# Side-chain replacements in a nanobody designed against GlpE

## The starting design and its interface

The starting design was a nanobody (VHH) of 122 residues, modelled against the thiosulfate sulfurtransferase GlpE from Mycobacteriales. It sat along a helix near the C-terminus of the target, which it contacted through all three complementarity-determining regions (CDRs) and part of its framework. Every structure and binding outcome described here came from computation, not experiment.

Target sequence: MSRIDRILDAARSRYRRLPADEVPEALRRGAVLVDIRPQAQRAREGEVPGALVIERNVLEWRCDPTSDARLPQAVDDDVEWVILCSEGYTSSLAAAVLLDLGLHRATDVIGGYHALQAAVLLAELEPLGRC

Starting design: EVQLVESGGGLVQPGGSLTLSCAASGSTSNILLTAWYRQAPGKKRELVAGILYSGGTKYMDSVKGRFTISRDNAKNSVYLQMNSLRAEDTAVYYCAAYALGRGPGGPLAEYWGQGTLVTVSS

The predicted pose of the binder on its target:
């Protein structure tokens, strides 16, 4: 087991990760879905409508409710931050750092953007309304 | 790389049952979604049922209650149990798998089987 794998396992032991098909319910209860992918990755892979874009390198300052650089969504320690990266690796490290800040509802998406695409594809089996 | 092989197609009477199998080989641990599609002659391919890595399943309306998708991780296989078959279920059925690509930051990889024919006729 590599050193980074041990750090990743330790991060993931601190909270419950969300499967991609649970993200819609999280959004309904008021979670903030955060896309931490760099712009070049989003351009190549696709955007996530409704996600707040905060690139990884500034994430902590944007989410910390005590930071002068915070976003309007960073209202208190009770915000449920759902962190999304491409494949669900760096998002686990990011979630753990947010836990260190006291953001106790921080989590990430198992399988990242690609898993979310898979869950969206599955959900489209029952289009109920007009486009 | 993932390879998919469908099996279990054939001729069956209306009201009958059939089980399709989709056996996956290669780098199967990265599969996020396995789905069955079907294509009848002269029609577009349509998504029939899918099973997500989390175990979540979904079905098109016309097959709900009649078809069941399931997964056996030990055999790297996904099954479609088709009961109460109707003439309109006649189609070539394809297995598709959507998987993580190699390395970070790649597009979702899509793999397809060769198809297996299901004919529902008296």
């Amino acid at each position: 087991m590599s050193r980074i794998d041990r750090i990743l396992d330790a991060a993931r032991s601190r909270y419950r990760r969300l499967p991609a098909d649970e993200v819609p319910e999280a959004l309904r209860r008021g979670a903030v879905l955060v896309d931490i992918r760099p712009q070049a990755q989003r351009a190549r892979e696709g955007e996530v409508p409704g996600a707040l874009v905060i690139e990884r390198n500034v994430l902590e300052w944007r989410c910390d409710p005590t930071s002068d650089a915070r976003l309007p969504q960073a209202v208190d320690d009770d915000v449920e931050w759902v962190i999304l990266c491409s494949e669900g690796y760096t998002s686990s490290l990011a979630a753990a750092v947010l836990l260190d800040l006291g953001l106790h509802r921080a989590t990430d998406v198992i399988g990242g953007y690609h898993a979310l695409q898979a869950a969206v594809l599955l959900a489209e089996l029952e289009p109920l309304g007009r486009c | 790389e993932v390879q998919l092989v469908e099996s279990g197609g054939g001729l069956v009477q209306p009201g009958g049952s059939l089980t399709l199998s989709c056996a996956a080989s290669g780098s199967t641990s990265n599969i996020l979604l396995t789905a069955w599609y079907r294509q009848a002659p002269g029609k577009k391919r349509e998504l029939v049922a899918g099973i997500l890595y989390s175990g979540g399943t979904k079905y098109m309306d016309s097959v709900k209650g009649r078809f069941t998708i399931s997964r056996d991780n030990a055999k790297n296989s996904v099954y479609l149990q088709m009961n109460s078959l109707r003439a309109e279920d006649t189609a070539v059925y394809y297995c598709a798998a959507y998987a993580l690509g190699r390395g970070p930051g790649g597009p979702l990889a899509e793999y397809w089987g060769q198809g297996t024919l299901v004919t529902v006729s008296s």

Residues are numbered sequentially along each chain, without an antibody numbering scheme. In the binder's CDR1, Leu32 rested against target His114 and Ala115, and Leu33 against target Ala118, Leu121 and Leu122. CDR2 spanned the helix and the neighbouring target residues Ala20, Asp21 and Ile110. At the far end of the helix, binder Leu47 met target Leu125, while binder Lys58 and Lys64 formed salt bridges with target Glu126. CDR3 gathered mainly around target His114 and also reached Glu87 and Leu121.

A script chose the replacements. Each variant was made from the running best, initially the starting design, and ranked against it.

## The CDR3 loop

The first variant combined two replacements in the binder, Pro104 to Leu and Pro107 to Gly. Both prolines lay at the margin of the interface, the former grazing target Glu87 and the latter target His114. Relative to the running best, the pair was predicted to benefit binding, and both replacements were carried forward.

Leu104 found no lasting partner, and Gly107 only brushed target His114 and Gln117. Elsewhere, binder Ser54 gained contact with target Pro19, and binder Leu108 with target Gln117. Binder Leu100 lost its contact with target Glu87, and the backbone of binder Gly106 lost a hydrogen bond to target His114. Because proline restricts the backbone, the loop may have been freed to settle more favourably, although neither replacement could be credited alone.

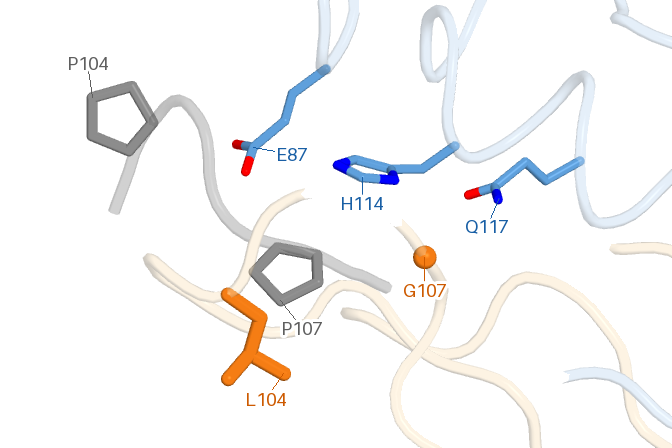
Binder Pro104 to Leu and Pro107 to Gly, with old side chains in gray, new ones in orange, and target Glu87, His114 and Gln117 in blue. In every panel, a dashed line is a polar contact in that particular model; the text goes by what most predictions agree on, which may be fewer bonds.

## Around target Asp21 and along the helix

Binder Gly56 to Lys placed a long side chain at a CDR2 position that had made only glancing contact with target Asp21 and Leu122. With this replacement, the binder was expected to bind the target more readily, and the variant became the running best.

Lys56 lay against target Asp21, while contacts lapsed between binder Leu33 and target Leu121 and between binder Leu108 and target Ala118. Added contact surface and a positive charge near an acidic residue offered a plausible explanation, although no salt bridge was seen.

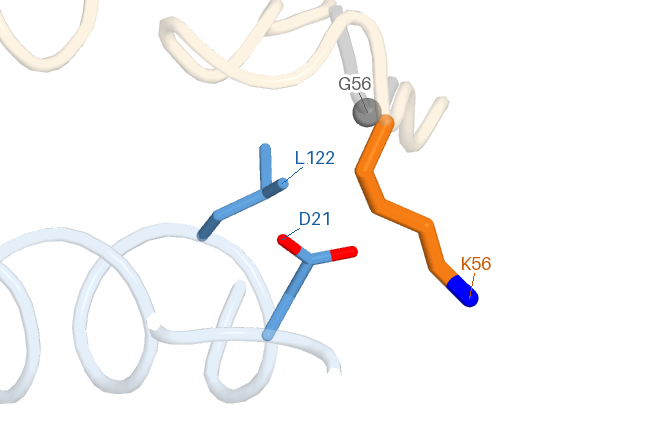
Binder Gly56 to Lys, shown with target Asp21 and Leu122.

Binder Lys58 to Val altered a residue that lay across target Leu122, Ala123 and Leu125 and formed a hydrogen bond to the backbone of Ala123. The calculation placed this variant below the running best, so Lys58 was retained.

Valine still met both target leucines but neither touched Ala123 nor bonded to it. Lysine probably suited the site because its long aliphatic stem could cover hydrophobic surface while its amine reached a backbone carbonyl. A short, branched side chain could serve only the first purpose.

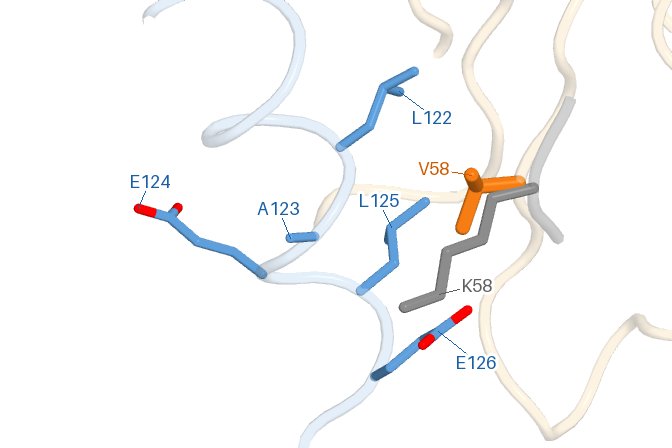
Binder Lys58 to Val, shown with the target segment from Leu122 to Glu126.

The next variant paired binder Leu33 to His with Tyr53 to Asn. In the running best, Leu33 touched target Leu122, while Tyr53 rested on target Ala20, Ile110 and Ala115 and made hydrogen bonds to the backbones of Ala20 and Ile110. Affinity was estimated to be far lower than that of the running best, and neither replacement was kept.

The binder could not be placed reliably on the target, which left no new contacts to interpret. Histidine may have been too polar for the hydrophobic face of the helix, and asparagine too short to reach the partners of the tyrosine, but their effects could not be separated.

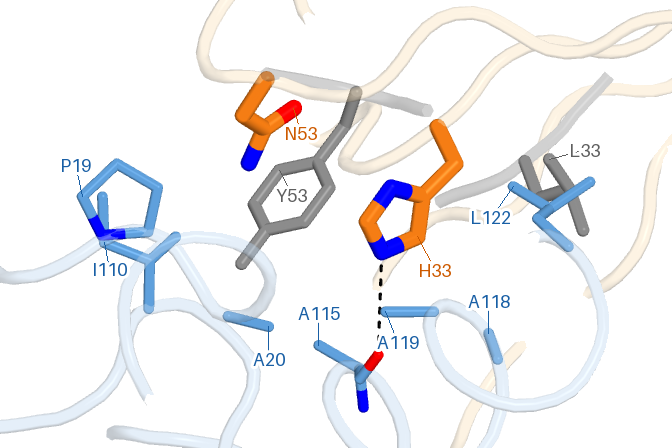
Binder Leu33 to His and Tyr53 to Asn, with target residues including Ala20, Ile110, Ala115 and Leu122.

Binder Tyr98 to Gln changed a CDR3 residue that leaned on target Leu121. The variant was predicted to lose affinity, and Tyr98 stayed in place.

Glutamine also reached Leu121, so a lost partner did not explain the result. A flexible, polar amide presumably made a poorer surface for the leucine than a broad aromatic ring did.

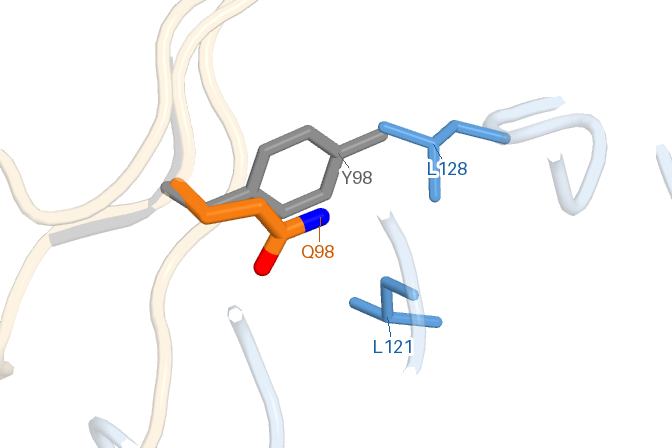
Binder Tyr98 to Gln, shown with target Leu121 and Leu128.

## The surface around target Glu87 and His114

Binder Leu100 to His exchanged an aliphatic side chain, which rested against target His114, for a polar ring. The modelling indicated that this was likely to benefit binding relative to the running best, and His100 was carried forward.

The histidine contacted target Glu87, Gly111 and His114 and formed a hydrogen bond to His114. The nanobody also shifted on the target. The backbones of binder Leu104 and Gly107 gained hydrogen bonds to target Arg44 and His114, respectively, and binder Leu33 regained target Leu121, while binder Lys58 lost its bond to target Ala123. An imidazole able both to pack and to hydrogen-bond probably matched this partly polar surface better than leucine, though some of the benefit may have come from the shift.

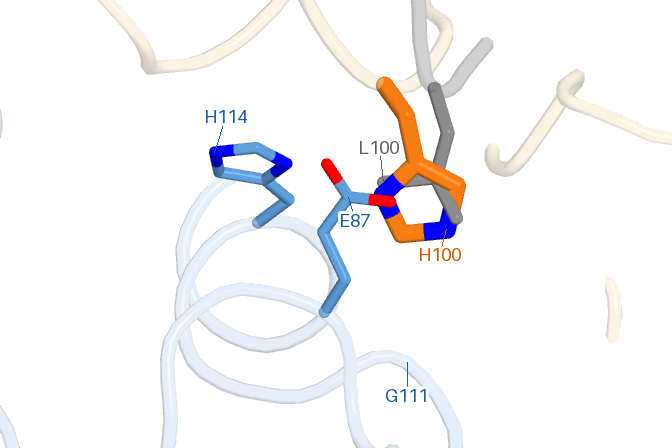
Binder Leu100 to His, shown with target Glu87, Gly111 and His114.

Binder Leu33 to Asp was then combined with Gly101 to Leu. Leu33 now lay against target Ala118, Leu121 and Leu122, whereas Gly101 only skirted target Glu87 and His114. The resulting binder was expected to bind far less readily, and both replacements were discarded.

No dependable model of the complex emerged. Burying a carboxylate among nonpolar side chains is costly, and a need for hydrophobicity at position 33 would also fit the earlier variant containing His33. However, position 33 was not changed alone in either case, and leucine at position 101 could itself have crowded or strained CDR3.

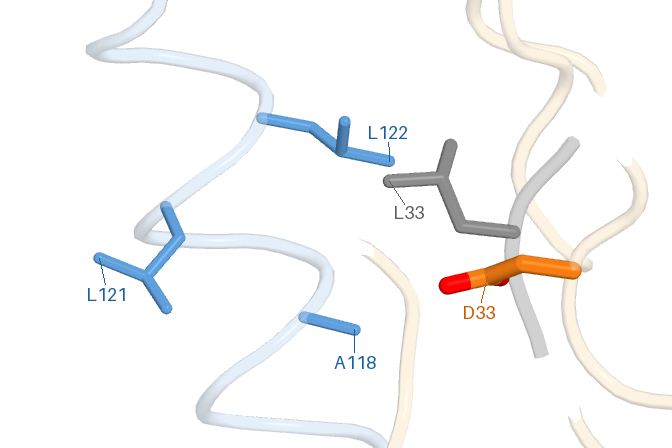
Binder Leu33 to Asp, shown with target Ala118, Leu121 and Leu122.

## The site between target Ala20 and Ile110

Binder Tyr53 to Leu changed, on its own, the residue that covered target Ala20, Ile110 and Ala115 and bonded to the backbones of the first two. Its computed ranking fell below the running best, and the tyrosine was kept.

Leu53 made only marginal contact with target Ile110 and neither hydrogen bond. Binder Leu52 gained contact with target Leu122, binder Lys58 recovered its bond to target Ala123 but left Leu125, and binder Gly107 lost its bond to target His114. Hydrophobicity alone was apparently no substitute for the reach and hydroxyl group of tyrosine.

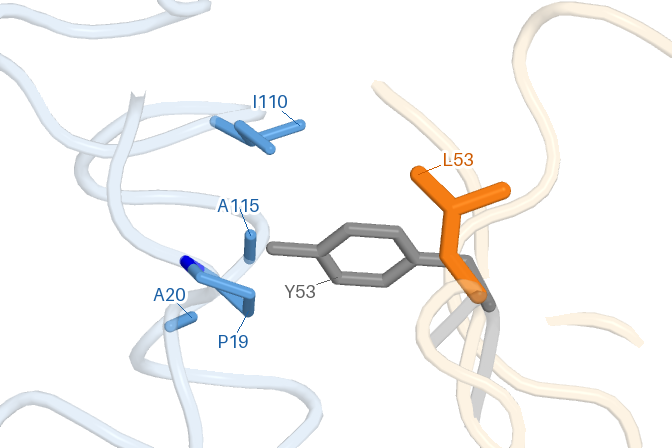
Binder Tyr53 to Leu, shown with target Pro19, Ala20, Ile110 and Ala115.

Binder Tyr53 to Ser put a small, hydroxyl-bearing side chain at the same site between target Ala20, Ile110 and Ala115. The affinity of this variant was estimated to be lower than that of the running best, and it was set aside.

Ser53 had no persistent contact with the target, although binder Leu52 again picked up target Leu122. Together with the leucine variant, this suggested that the tyrosine ring both filled the site and held the hydroxyl within reach of the target backbone.

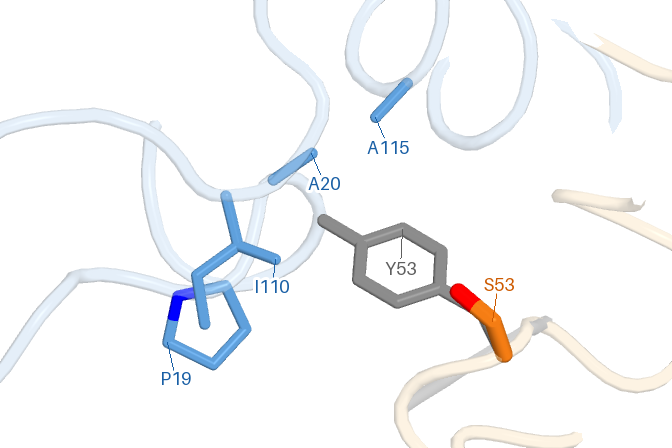
Binder Tyr53 to Ser, shown with target Pro19, Ala20, Ile110 and Ala115.

## The CDR3 rim and the helix face

Binder Gly105 to Glu introduced a negative charge at a position that only brushed target Arg44. The variant was predicted to keep roughly the affinity of the running best and was not adopted.

Glu105 remained at the fringe of Arg44 without forming a salt bridge, while binder Lys58 regained its hydrogen bond to target Ala123. The carboxylate probably stayed in solvent, where a nearby opposite charge would offer little.

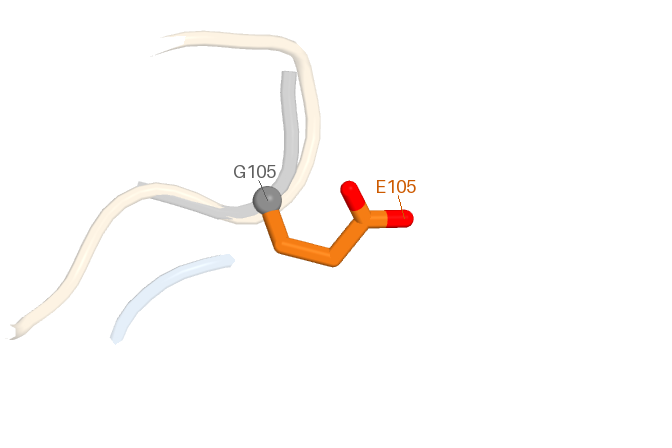
Binder Gly105 to Glu, with no target residue near enough to be drawn.

Binder Tyr98 to Phe removed the hydroxyl from the ring that rested on target Leu121. Relative to the running best, this was predicted to be about neutral for binding, and Tyr98 remained.

Phe98 preserved the contact with Leu121, although binder Leu33 lost target Ala118 and binder Gly107 lost its bond to target His114. Set beside the glutamine variant, the result implied that the ring mattered at this position and the hydroxyl was dispensable.

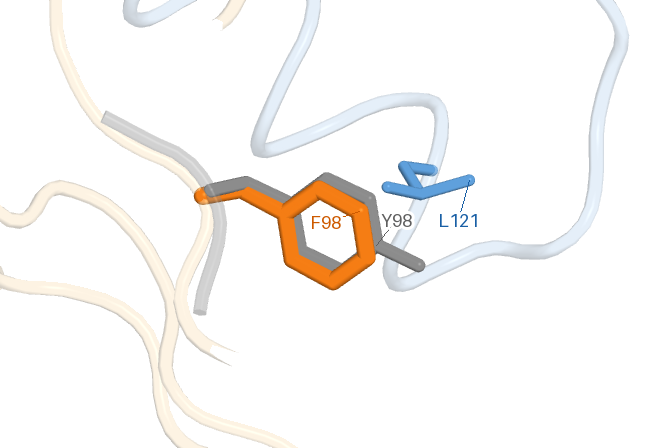
Binder Tyr98 to Phe, shown with target Leu121.

Binder Gly105 to Gln placed an uncharged amide where the glycine had grazed target Arg44. The binder was expected to bind much as before, and the running best was unchanged.

Gln105 found no stable partner, and the backbone of binder Leu104 lost its hydrogen bond to target Arg44. Neither the added side chain nor that peripheral bond appeared to carry much weight.

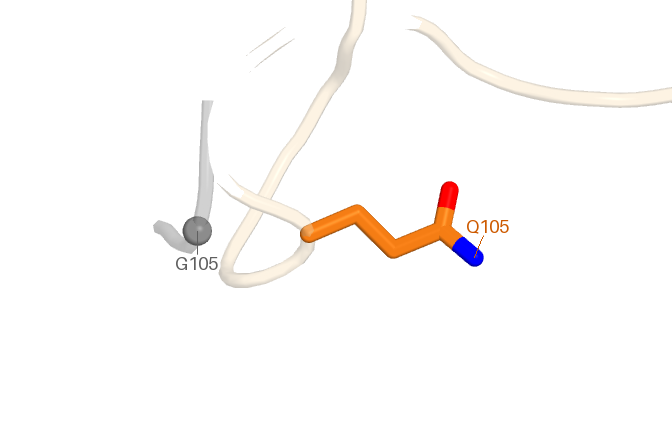
Binder Gly105 to Gln, with no target residue close enough to appear.

Binder Leu52 to Tyr enlarged a CDR2 side chain that sat against target Asp21, Ala118 and Ala119. The calculation placed the variant far below the running best, and Leu52 was retained.

The predictions gave no trustworthy arrangement of the two proteins, so the cause could only be inferred. The small target alanines would allow the binder to approach the helix closely, perhaps leaving room for leucine but not for a longer, rigid phenol.

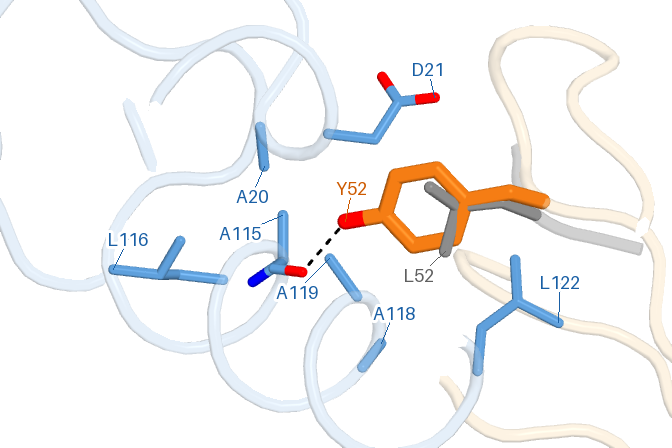
Binder Leu52 to Tyr, with target residues including Asp21, Ala118, Ala119 and Leu122.

Binder His100 to Asp was tested together with Gly107 to Asp. His100 had touched target Glu87, Gly111 and His114, and both it and the Gly107 backbone had formed hydrogen bonds to His114. Estimated affinity was lower than that of the running best, so neither aspartate was carried forward.

Asp100 still met target Glu87 and His114 and kept the hydrogen bond, but it lost Gly111 and brought a negative charge close to that of Glu87. Asp107 only grazed target Gln117, and its backbone no longer bonded to His114. Binder Leu104 also lost its bond to target Arg44, while binder Lys58 regained its bond to target Ala123. Charge repulsion was a likely contributor, though the loss of a flexible glycine may have mattered as well.

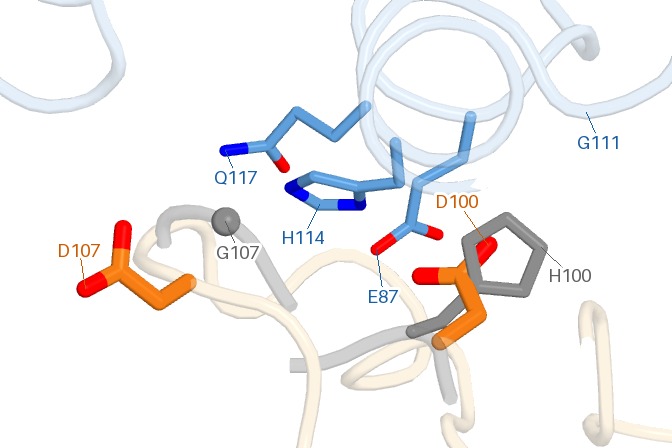
Binder His100 to Asp and Gly107 to Asp, shown with target Glu87, Gly111, His114 and Gln117.

Binder Gly105 to Ala added a methyl group at the position bordering target Arg44. This variant was predicted to retain about the same affinity as the running best, and the glycine stayed.

Ala105 made only faint contact with target Arg44 and Glu45. The similar results with glutamate, glutamine and alanine were consistent with an exposed position outside the main interface.

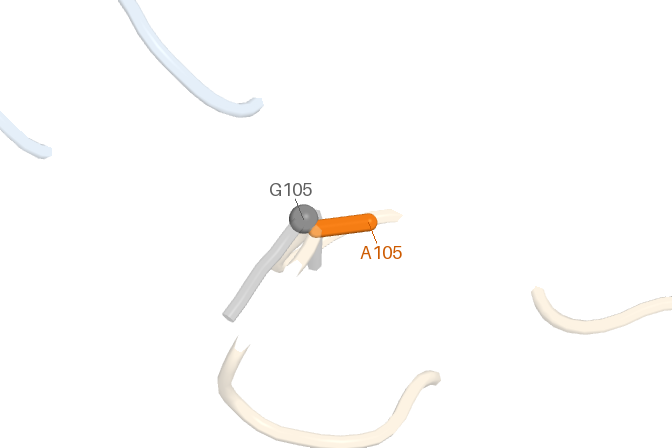
Binder Gly105 to Ala, with no target residue lying close enough to be shown.

## The final design and the preferences of the target

The best design overall carried Gly56 to Lys, Leu100 to His, Pro104 to Leu and Pro107 to Gly. Its predicted binding ranked far above that of the starting design, and its interface was modelled with confidence.

Final design: EVQLVESGGGLVQPGGSLTLSCAASGSTSNILLTAWYRQAPGKKRELVAGILYSGKTKYMDSVKGRFTISRDNAKNSVYLQMNSLRAEDTAVYYCAAYAHGRGLGGGLAEYWGQGTLVTVSS

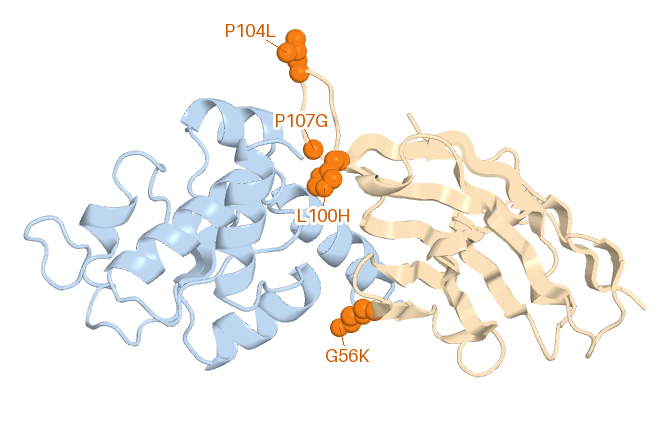
The final complex, with the target in pale blue, the binder in pale orange and the side chains that differ from the starting design as orange spheres.

The predictions favoured a binder that covered the hydrophobic face of the target helix, from Ala115 to Leu125, with nonpolar side chains of suitable size. Binder leucines 32, 33, 47 and 52 supplied much of this cover, along with an aromatic ring, either tyrosine or phenylalanine, at position 98. Beside the helix, tyrosine was preferred at binder position 53, where it reached the target backbone at Ala20 and Ile110. Lysine was favoured at binder position 56, next to target Asp21, and at position 58, which in the final model lay on target Leu122 and Leu125 and paired with Glu126.

At the more polar surface around target Glu87 and His114, the predictions favoured histidine at binder position 100, in a loop with leucine and glycine in place of the prolines at 104 and 107. Binder Arg102 formed a salt bridge with target Glu87 in the final model, though its contribution was not tested, and binder position 105 was indifferent to the side chains tried. The predictions argued against a bulky ring at binder position 52, shorter side chains at 53 and 58, and a polar amide at 98. On the less direct evidence of paired replacements, they also argued against polar or charged residues at binder position 33 and a negative charge facing target Glu87.